# Editing a minibinder against an Actinospica anti-sigma factor antagonist

Let's begin with a phenylalanine. It was the only aromatic residue in the binding site on our target, an anti-sigma factor antagonist from Actinospica, and it sat in a loop between two aspartates. Our binder was a helical protein of 91 residues. Every structure and binding effect you'll hear about came from computation, and none from measurement.

Here is the target: MTPLEVQVDRDRPQAAVVTVRGEIDLTSAPRLREALIPAVEQGTTVLELSGVDFCDSSGLRVLVEAGHTARDGATSLRLAAVSPAVMQVLELVSAVEFFAMFPDVETALKD

And here is the starting binder: SEETREANREALRDFREVIRERGIDMEEEYDFLVDLFEGRIELTPETMERLKGIVRELLLRQADEEKTDPKGARLIKNLLNSYRALREAAQ

The predicted pose of the binder on its target:
């Protein structure tokens, strides 16, 4: 079992910060979805991905759903510190331009 | 390394079984991967683009399925890791 760690920080009034560490695969993707989709529905959300060591289509599907949820609800999804494992999947399917990406959380919070 | 070679061998076994079980015509892609992992193919932009295409197709097929079997998931994991390692080596 490869545990996925997901933390949601809602102490900031401007945005939720969702931090993810581990592997995003078929087994763990629901845990990410459970945290991420409600955050994006509620408001601007920064997703910190520096600790993600693996991502496949299950993870891609959650990220795409979250992006659409943000657009549909007029909120914002911002990706911070996207790891090589996540970046490679986004590049392989030509989805990089779908997301707003930032080098770190602090930069992603500036607006 | 020995871990990388074992992961590659496992990916080749899974790939052949997956394409056979699902009736997918990717035998040329299998032969290419064998040659690549055994070092018989030079890492050039052309060969890396071909590898990228194989990985992309399998990843997109995984995305179209409502469920993923363990063999298919393992194949994708090993191929994504191998692609990243080879991409870094080609830099």
């Amino acid at each position: 079992m490869t545990p996925l760690e997901v933390q949601v920080d809602r102490d900031r009034p401007q945005a939720a910060v969702v931090t993810v560490r581990g592997e995003i695969d078929l087994t763990s993707a629901p845990r990410l979805r459970e945290a991420l989709i409600p955050a994006v529905e509620q408001g601007t959300t920064v997703l910190e991905l520096s600790g993600v060591d693996f991502c496949d289509s299950s993870g891609l599907r959650v990220l795409v759903e979250a992006g659409h949820t943000a657009r549909d609800g007029a909120t914002s999804l911002r990706l911070a510190a996207v790891s090589p494992a996540v970046m490679q999947v986004l590049e392989l399917v030509s989805a990089v331009e779908f997301f707003a990406m930032f080098p770190d959380v602090e930069t992603a919070l500036k607006d | 390394s020995e871990e990388t070679r074992e992961a590659n061998r496992e990916a080749l076994r899974d790939f052949r079984e997956v394409i056979r079980e699902r009736g997918i015509d990717m035998e040329e892609e299998y032969d290419f991967l064998v040659d690549l992992f055994e070092g018989r193919i030079e890492l050039t932009p052309e060969t890396m683009e071909r590898l990228k295409g194989i990985v992309r197709e399998l990843l997109l097929r995984q995305a179209d399925e409502e469920k993923t079997d363990p063999k298919g998931a393992r194949l994708i994991k090993n191929l994504l890791n191998s692609y990243r390692a080879l991409r870094e080596a080609a830099q």

That phenylalanine was the target's F54. The site also included acidic loop residues such as E23, D25 and D56, a helical stretch with S57 and R61, and a hydrophobic patch of V89, L92 and V93. The binder faced them mainly with its third and fourth helices. A script made each candidate by editing the best design so far, which I'll call the incumbent.

## D64→M and K77→R

With D64→M and K77→R, the modelled interface improved. Position 64, in binder helix 3, had no steady contact with the target either way. In helix 4, K77 had lain against the target's F54 and formed a salt bridge with E23. Arginine kept both and also reached D25, plausibly because its broad, charged tip can serve neighbouring carboxylates at once. This candidate couldn't separate the two edits, and both were carried forward.

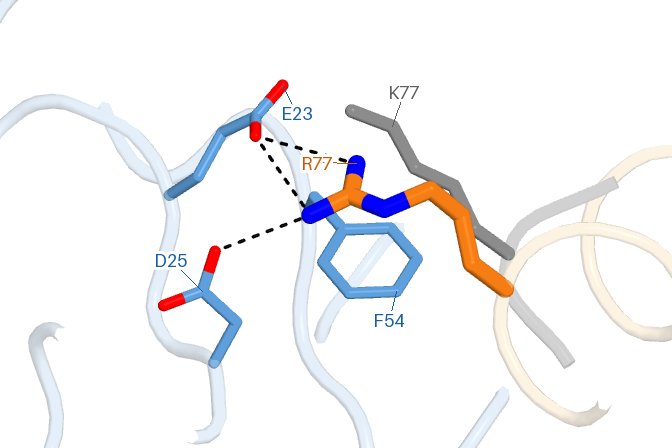
K77→R beside the target's E23, D25 and F54, with the old side chain in gray, the new one in orange and target residues in blue. Only one of the repeated predictions is pictured each time, with dashes for its possible hydrogen bonds; a bond that most other predictions lack is treated as absent in the text.

## L51→F and I76→M

Predicted binding was stronger with L51→F and I76→M. Position 51, in helix 3, stayed off the target, while position 76, in helix 4, only grazed the target's D56 before and after. Elsewhere, binder Q62 and Y83 lost their packing against target S57 and Q88, respectively. The contacts didn't explain the gain, but both edits joined the incumbent.

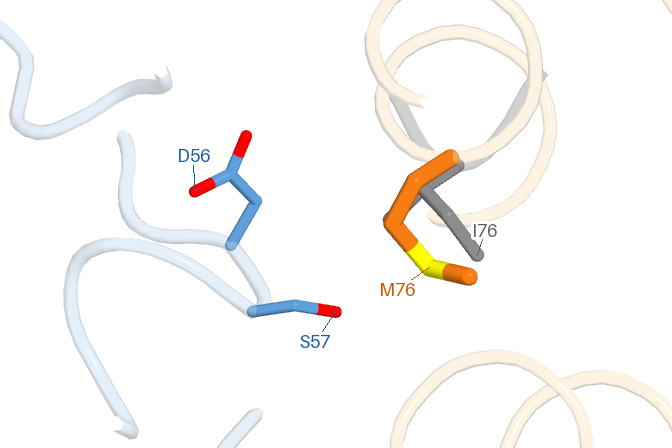
I76→M with the target's D56 and S57.

## M76→I and R77→K

Reverting two positions, M76→I and R77→K, made the modelled interface deteriorate sharply. Residue 76 still just brushed the target's D56. Lysine at 77 held on to E23 and F54 but gave up D25. That lost salt bridge was a likely contributor, though either edit could have mattered. The incumbent stayed.

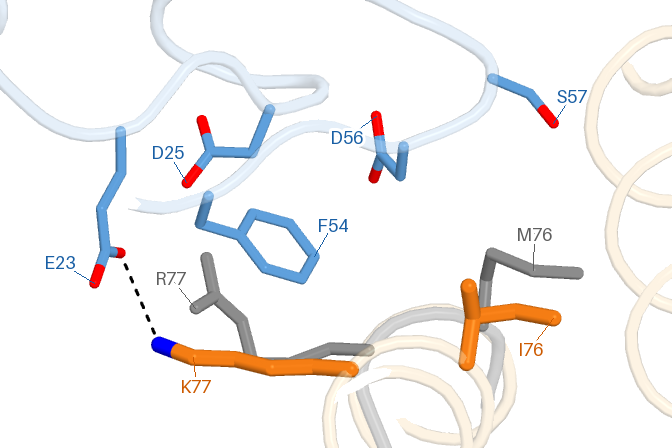
R77→K and M76→I with the target's E23, D25, F54, D56 and S57.

## L59→E and R84→H

The pair L59→E and R84→H was expected to hurt badly, and was dropped. Consider where binder L59 had been: in helix 3, nestled against the target's D56, S57, V89, L92 and V93. R84, in helix 4, had only skimmed target D53, A85 and Q88. The candidate couldn't be placed reliably, so there were no new contacts to read. I suspect the glutamate, since burying a negative charge among hydrophobic side chains and beside an aspartate is costly, but it wasn't tested alone.

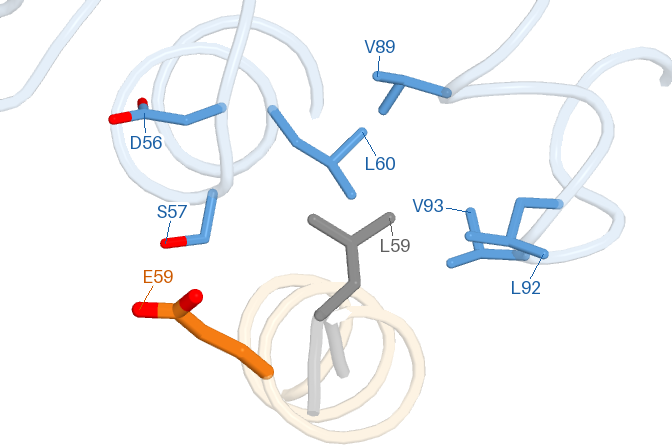
L59→E with the target's D56, S57, L60, V89, L92 and V93.

## K52→P and L60→Y

K52→P with L60→Y gave much weaker predicted binding. In helix 3, binder K52 had rested on the target's L92, and binder L60 on V93. The proline hardly reached L92, the tyrosine found no lasting contact, and the binder shifted. Proline may have disturbed the helix, or the bulky ring may have fitted poorly. Neither edit was kept.

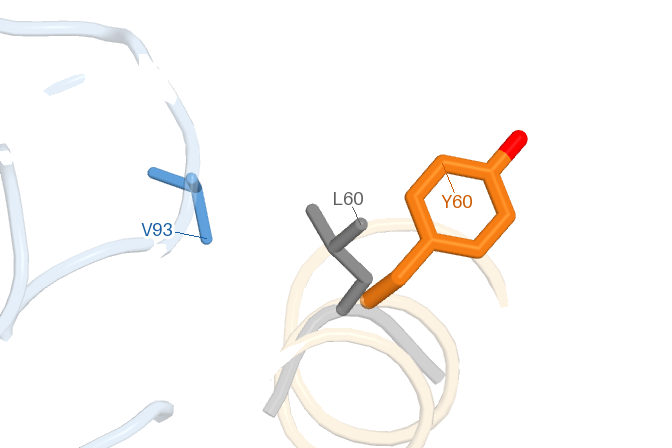
The binder's L60→Y with the target's V93.

## Q62→G

On its own, Q62→G caused a large deterioration in the modelled interface. This helix 3 glutamine had hydrogen-bonded to the target's S57, with a backbone hydrogen bond to R61 as well. With glycine, no dependable binding arrangement emerged. Glycine both removes the side chain and makes a helix less stable, and either effect could have been responsible. The glutamine stayed.

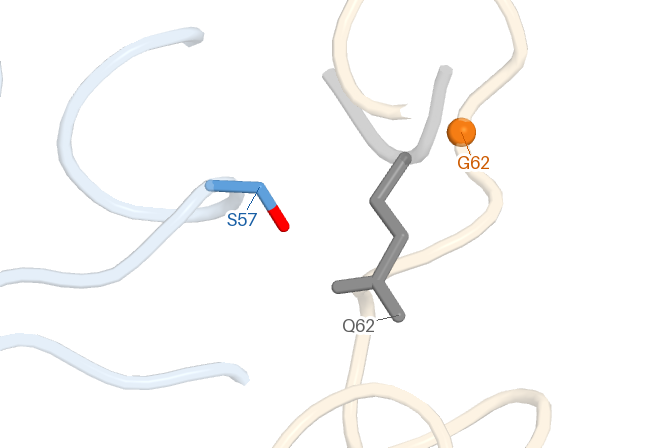
Q62→G with the target's S57.

## T68→I and R77→K

Predicted binding weakened under T68→I and R77→K. T68, in the loop between helices 3 and 4, had hydrogen-bonded to the target's R61, whereas isoleucine leaned on L26 and S57. Binder A63 gained packing against R61, and Q62 lost its backbone bond to it. Meanwhile, lysine at 77 again let go of D25, so we couldn't pin the result on the isoleucine. The incumbent held.

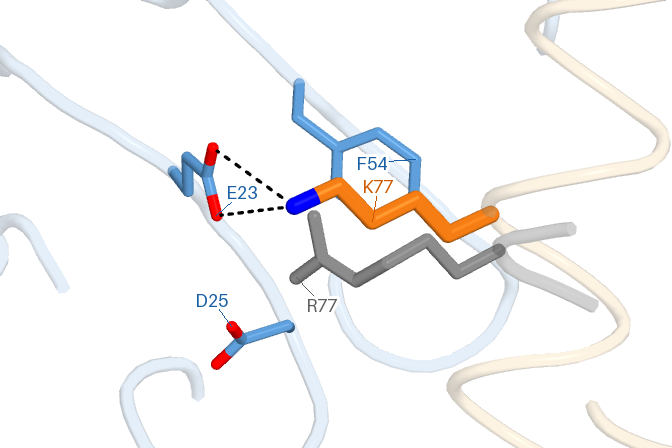
R77→K with the target's E23, D25 and F54.

## L59→P and R84→L

When L59→P was combined with R84→L, predicted binding fell a long way. The binder took up a different position, in which residue 59 had left the hydrophobic patch and had no stable contact at all. Residue 84, previously at the fringe, now lay against the target's D56. A proline within helix 3 probably cost both helical geometry and the leucine's packing, although the second edit clouded that reading. Both were discarded.

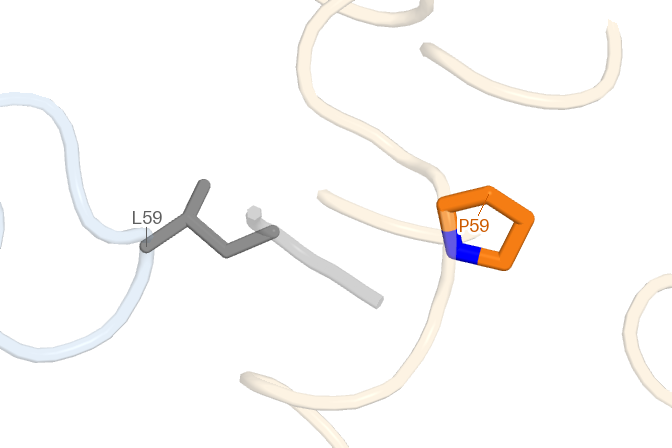
L59→P, with the old binder laid onto the new pose and no target residue near enough to draw.

## L59→F

The single edit L59→F was expected to hurt. Phenylalanine kept the leucine's contacts with target D56, S57, V89 and V93 and reached the target's L60, but it lost L92. Binder Y83 also came off L92, while binder V55 moved onto it and R84 met target A85. So being hydrophobic wasn't enough. I infer that a flat, rigid ring suited this space less well than the branched leucine, which was retained.

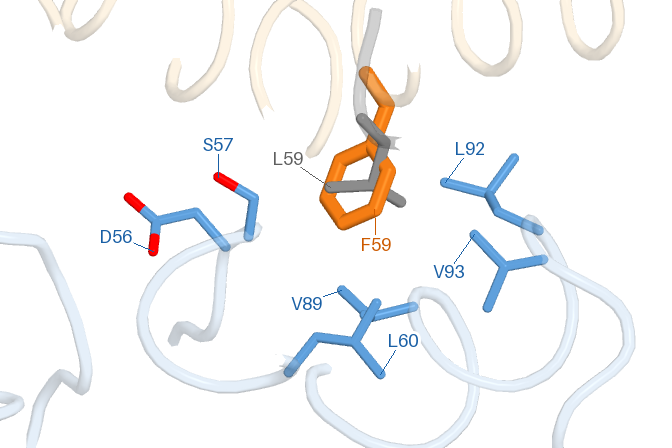
L59→F with the target's D56, S57, L60, V89, L92 and V93.

## Y30→M and L59→F

Taken together, Y30→M and L59→F made the modelled interface deteriorate greatly. Position 30, in helix 2, had no regular target contact in either form. This time F59 kept all the leucine's partners and added the target's L60. Binder V55 gained contact with target L92, but K52 and Y83 both lost it. The steeper fall than with phenylalanine alone suggested an indirect cost from Y30→M, perhaps through the binder's own fold. The incumbent was unchanged.

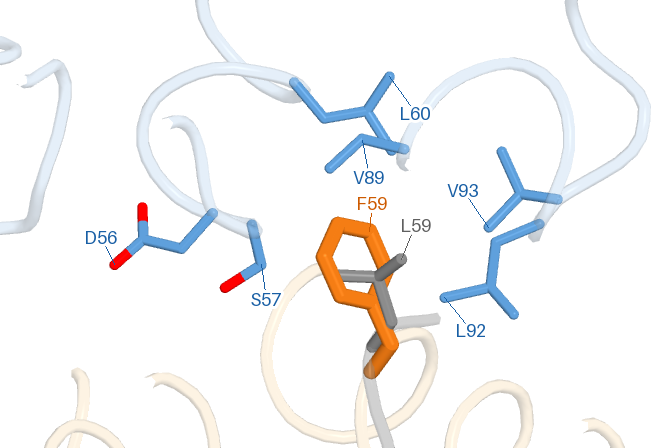
L59→F, in the candidate also carrying Y30→M, with the target's D56, S57, L60, V89, L92 and V93.

## R77→K

By itself, R77→K weakened predicted binding. Lysine preserved the positive charge, the packing on target F54 and the salt bridge to E23, but not the bridge to D25. Here, then, was direct support for arginine at this position, most likely because it spanned both acids. Arginine stayed.

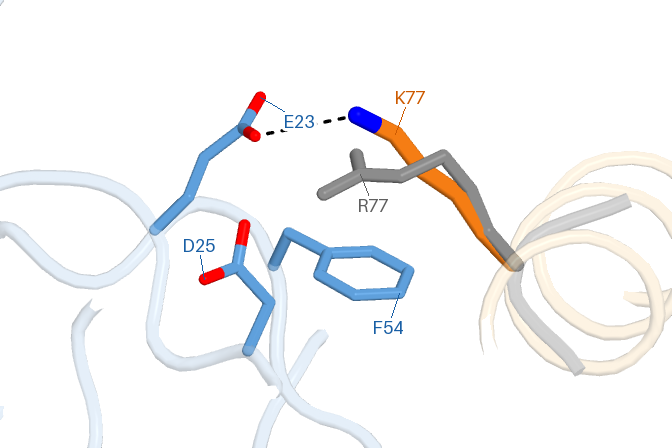
R77→K alone, with the target's E23, D25 and F54.

## R56→E and L60→D

Two acidic edits, R56→E and L60→D, were expected to hurt severely. Binder R56 had lain along the target's L92, and binder L60 against V93. Afterwards, the binder had no trustworthy placement. Carboxylates make poor covers for a hydrophobic patch, and the target's nearby E91 may have repelled them too. The pair was rejected, with the share of each edit unknown.

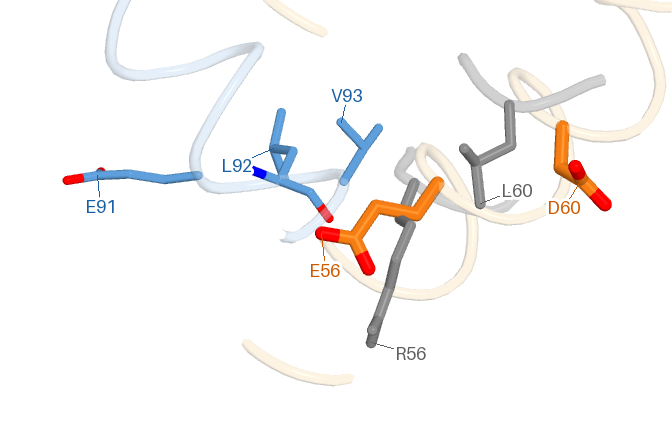
R56→E and L60→D, laid onto the earlier design's pose, with the target's E91, L92 and V93.

## T68→P

The modelled interface improved with T68→P. This loop residue traded its hydrogen bond to the target's R61 for packing against L26. Binder L80 and Y83 gained contact with target V89 and Q88, respectively, while Q62 lost its hydrogen bond to S57. Notice that this proline sat in a loop, where its rigidity may have steadied a useful backbone shape. Notice also that the S57 bond proved dispensable here, hinting that Q62→G had cost more than that bond. This candidate became the incumbent.

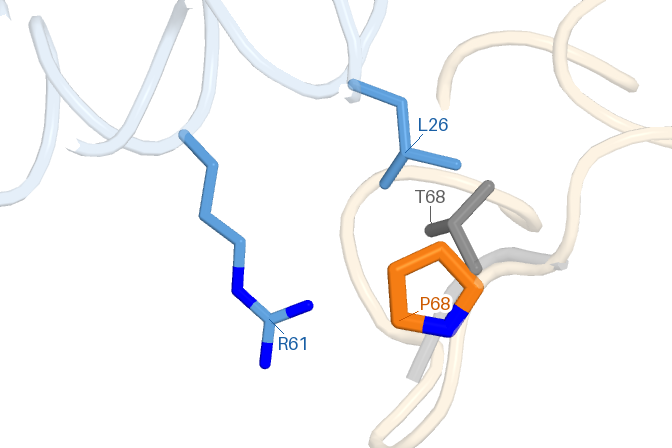
T68→P with the target's L26 and R61.

## I24→L

I24→L left predicted binding about the same. Neither side chain at this binder loop position engaged the target. Binder Q62 regained its hydrogen bond to target S57 with no evident benefit, and the edit wasn't adopted.

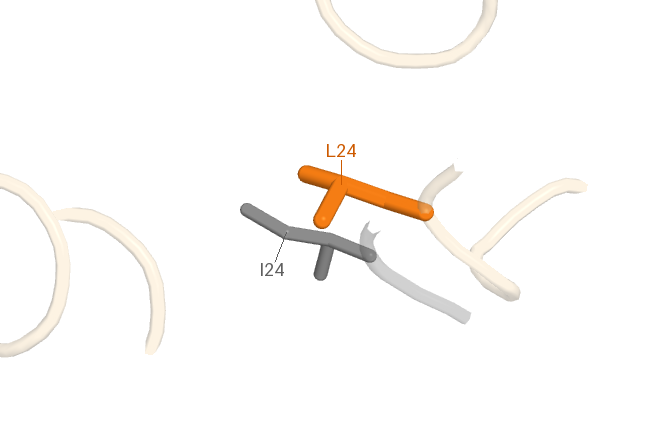
I24→L, with no target residue close enough to be shown.

## R22→K and P70→E

R22→K and P70→E were together expected to help. Position 22, in helix 1, remained clear of the target. At position 70, early in helix 4, proline had lightly touched the target's L26, and glutamate lightly touched both L26 and T27. Such faint contacts offered little explanation, and neither edit could claim the credit. Both were carried forward.

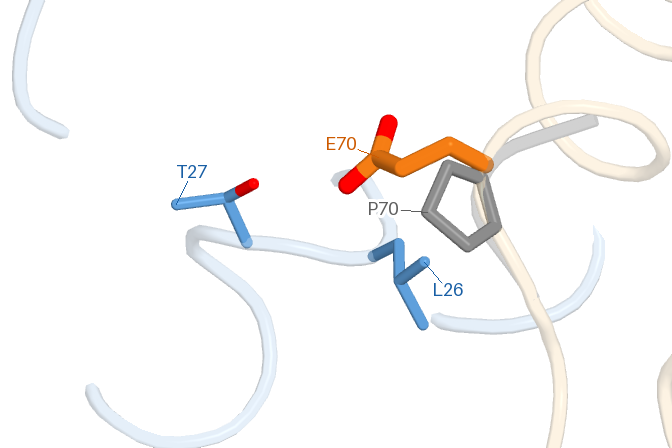
P70→E with the target's L26 and T27.

## E70→I and R77→K

With E70→I and R77→K, predicted binding was weaker. Isoleucine at 70 brushed only the target's L26, lysine at 77 once more lost D25, and binder V55 came away from target L92. Since the lysine edit had been unfavorable alone, this told us little about position 70. The incumbent remained.

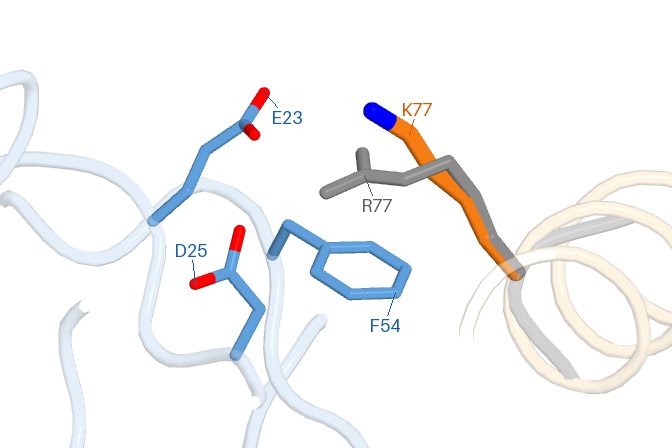
R77→K, in the candidate also carrying E70→I, with the target's E23, D25 and F54.

## What this target asks of a binder

The best design overall carried R22→K, L51→F, D64→M, T68→P, P70→E, I76→M and K77→R. Its predicted binding was far stronger than the starting binder's, and its interface was modelled with confidence.

Here is its sequence: SEETREANREALRDFREVIREKGIDMEEEYDFLVDLFEGRIELTPETMERFKGIVRELLLRQAMEEKPDEKGARLMRNLLNSYRALREAAQ

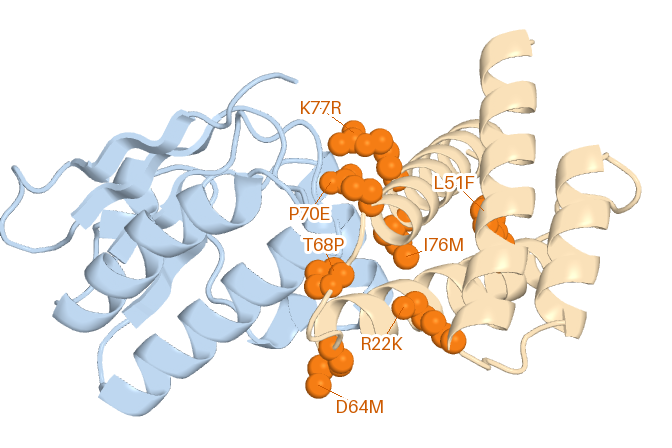
The whole final complex, with the target in pale blue, the binder in pale orange and side chains that differ from the start as orange spheres.

So what did the predictions favor? At the target's hydrophobic patch, they favored leucine at binder position 59, against V89, L92 and V93. Around it, binder K52, V55, R56, L60 and Y83 supplied nonpolar surface to cover L92 and V93. At the acidic loops, they favored arginine at 77, lying on the target's F54 and bridging E23 and D25. They also preferred proline to threonine at 68, against target L26, and glutamine to glycine at 62. Binder L80 on target F54 and D56, and the salt bridge from binder R87 to target E91, contributed contacts but were never edited.

As for what to avoid, the predictions went against lysine at 77, phenylalanine at 59 and glycine at 62. They also disfavored candidates with prolines in helix 3 or acids facing the hydrophobic patch, though those edits always came in pairs.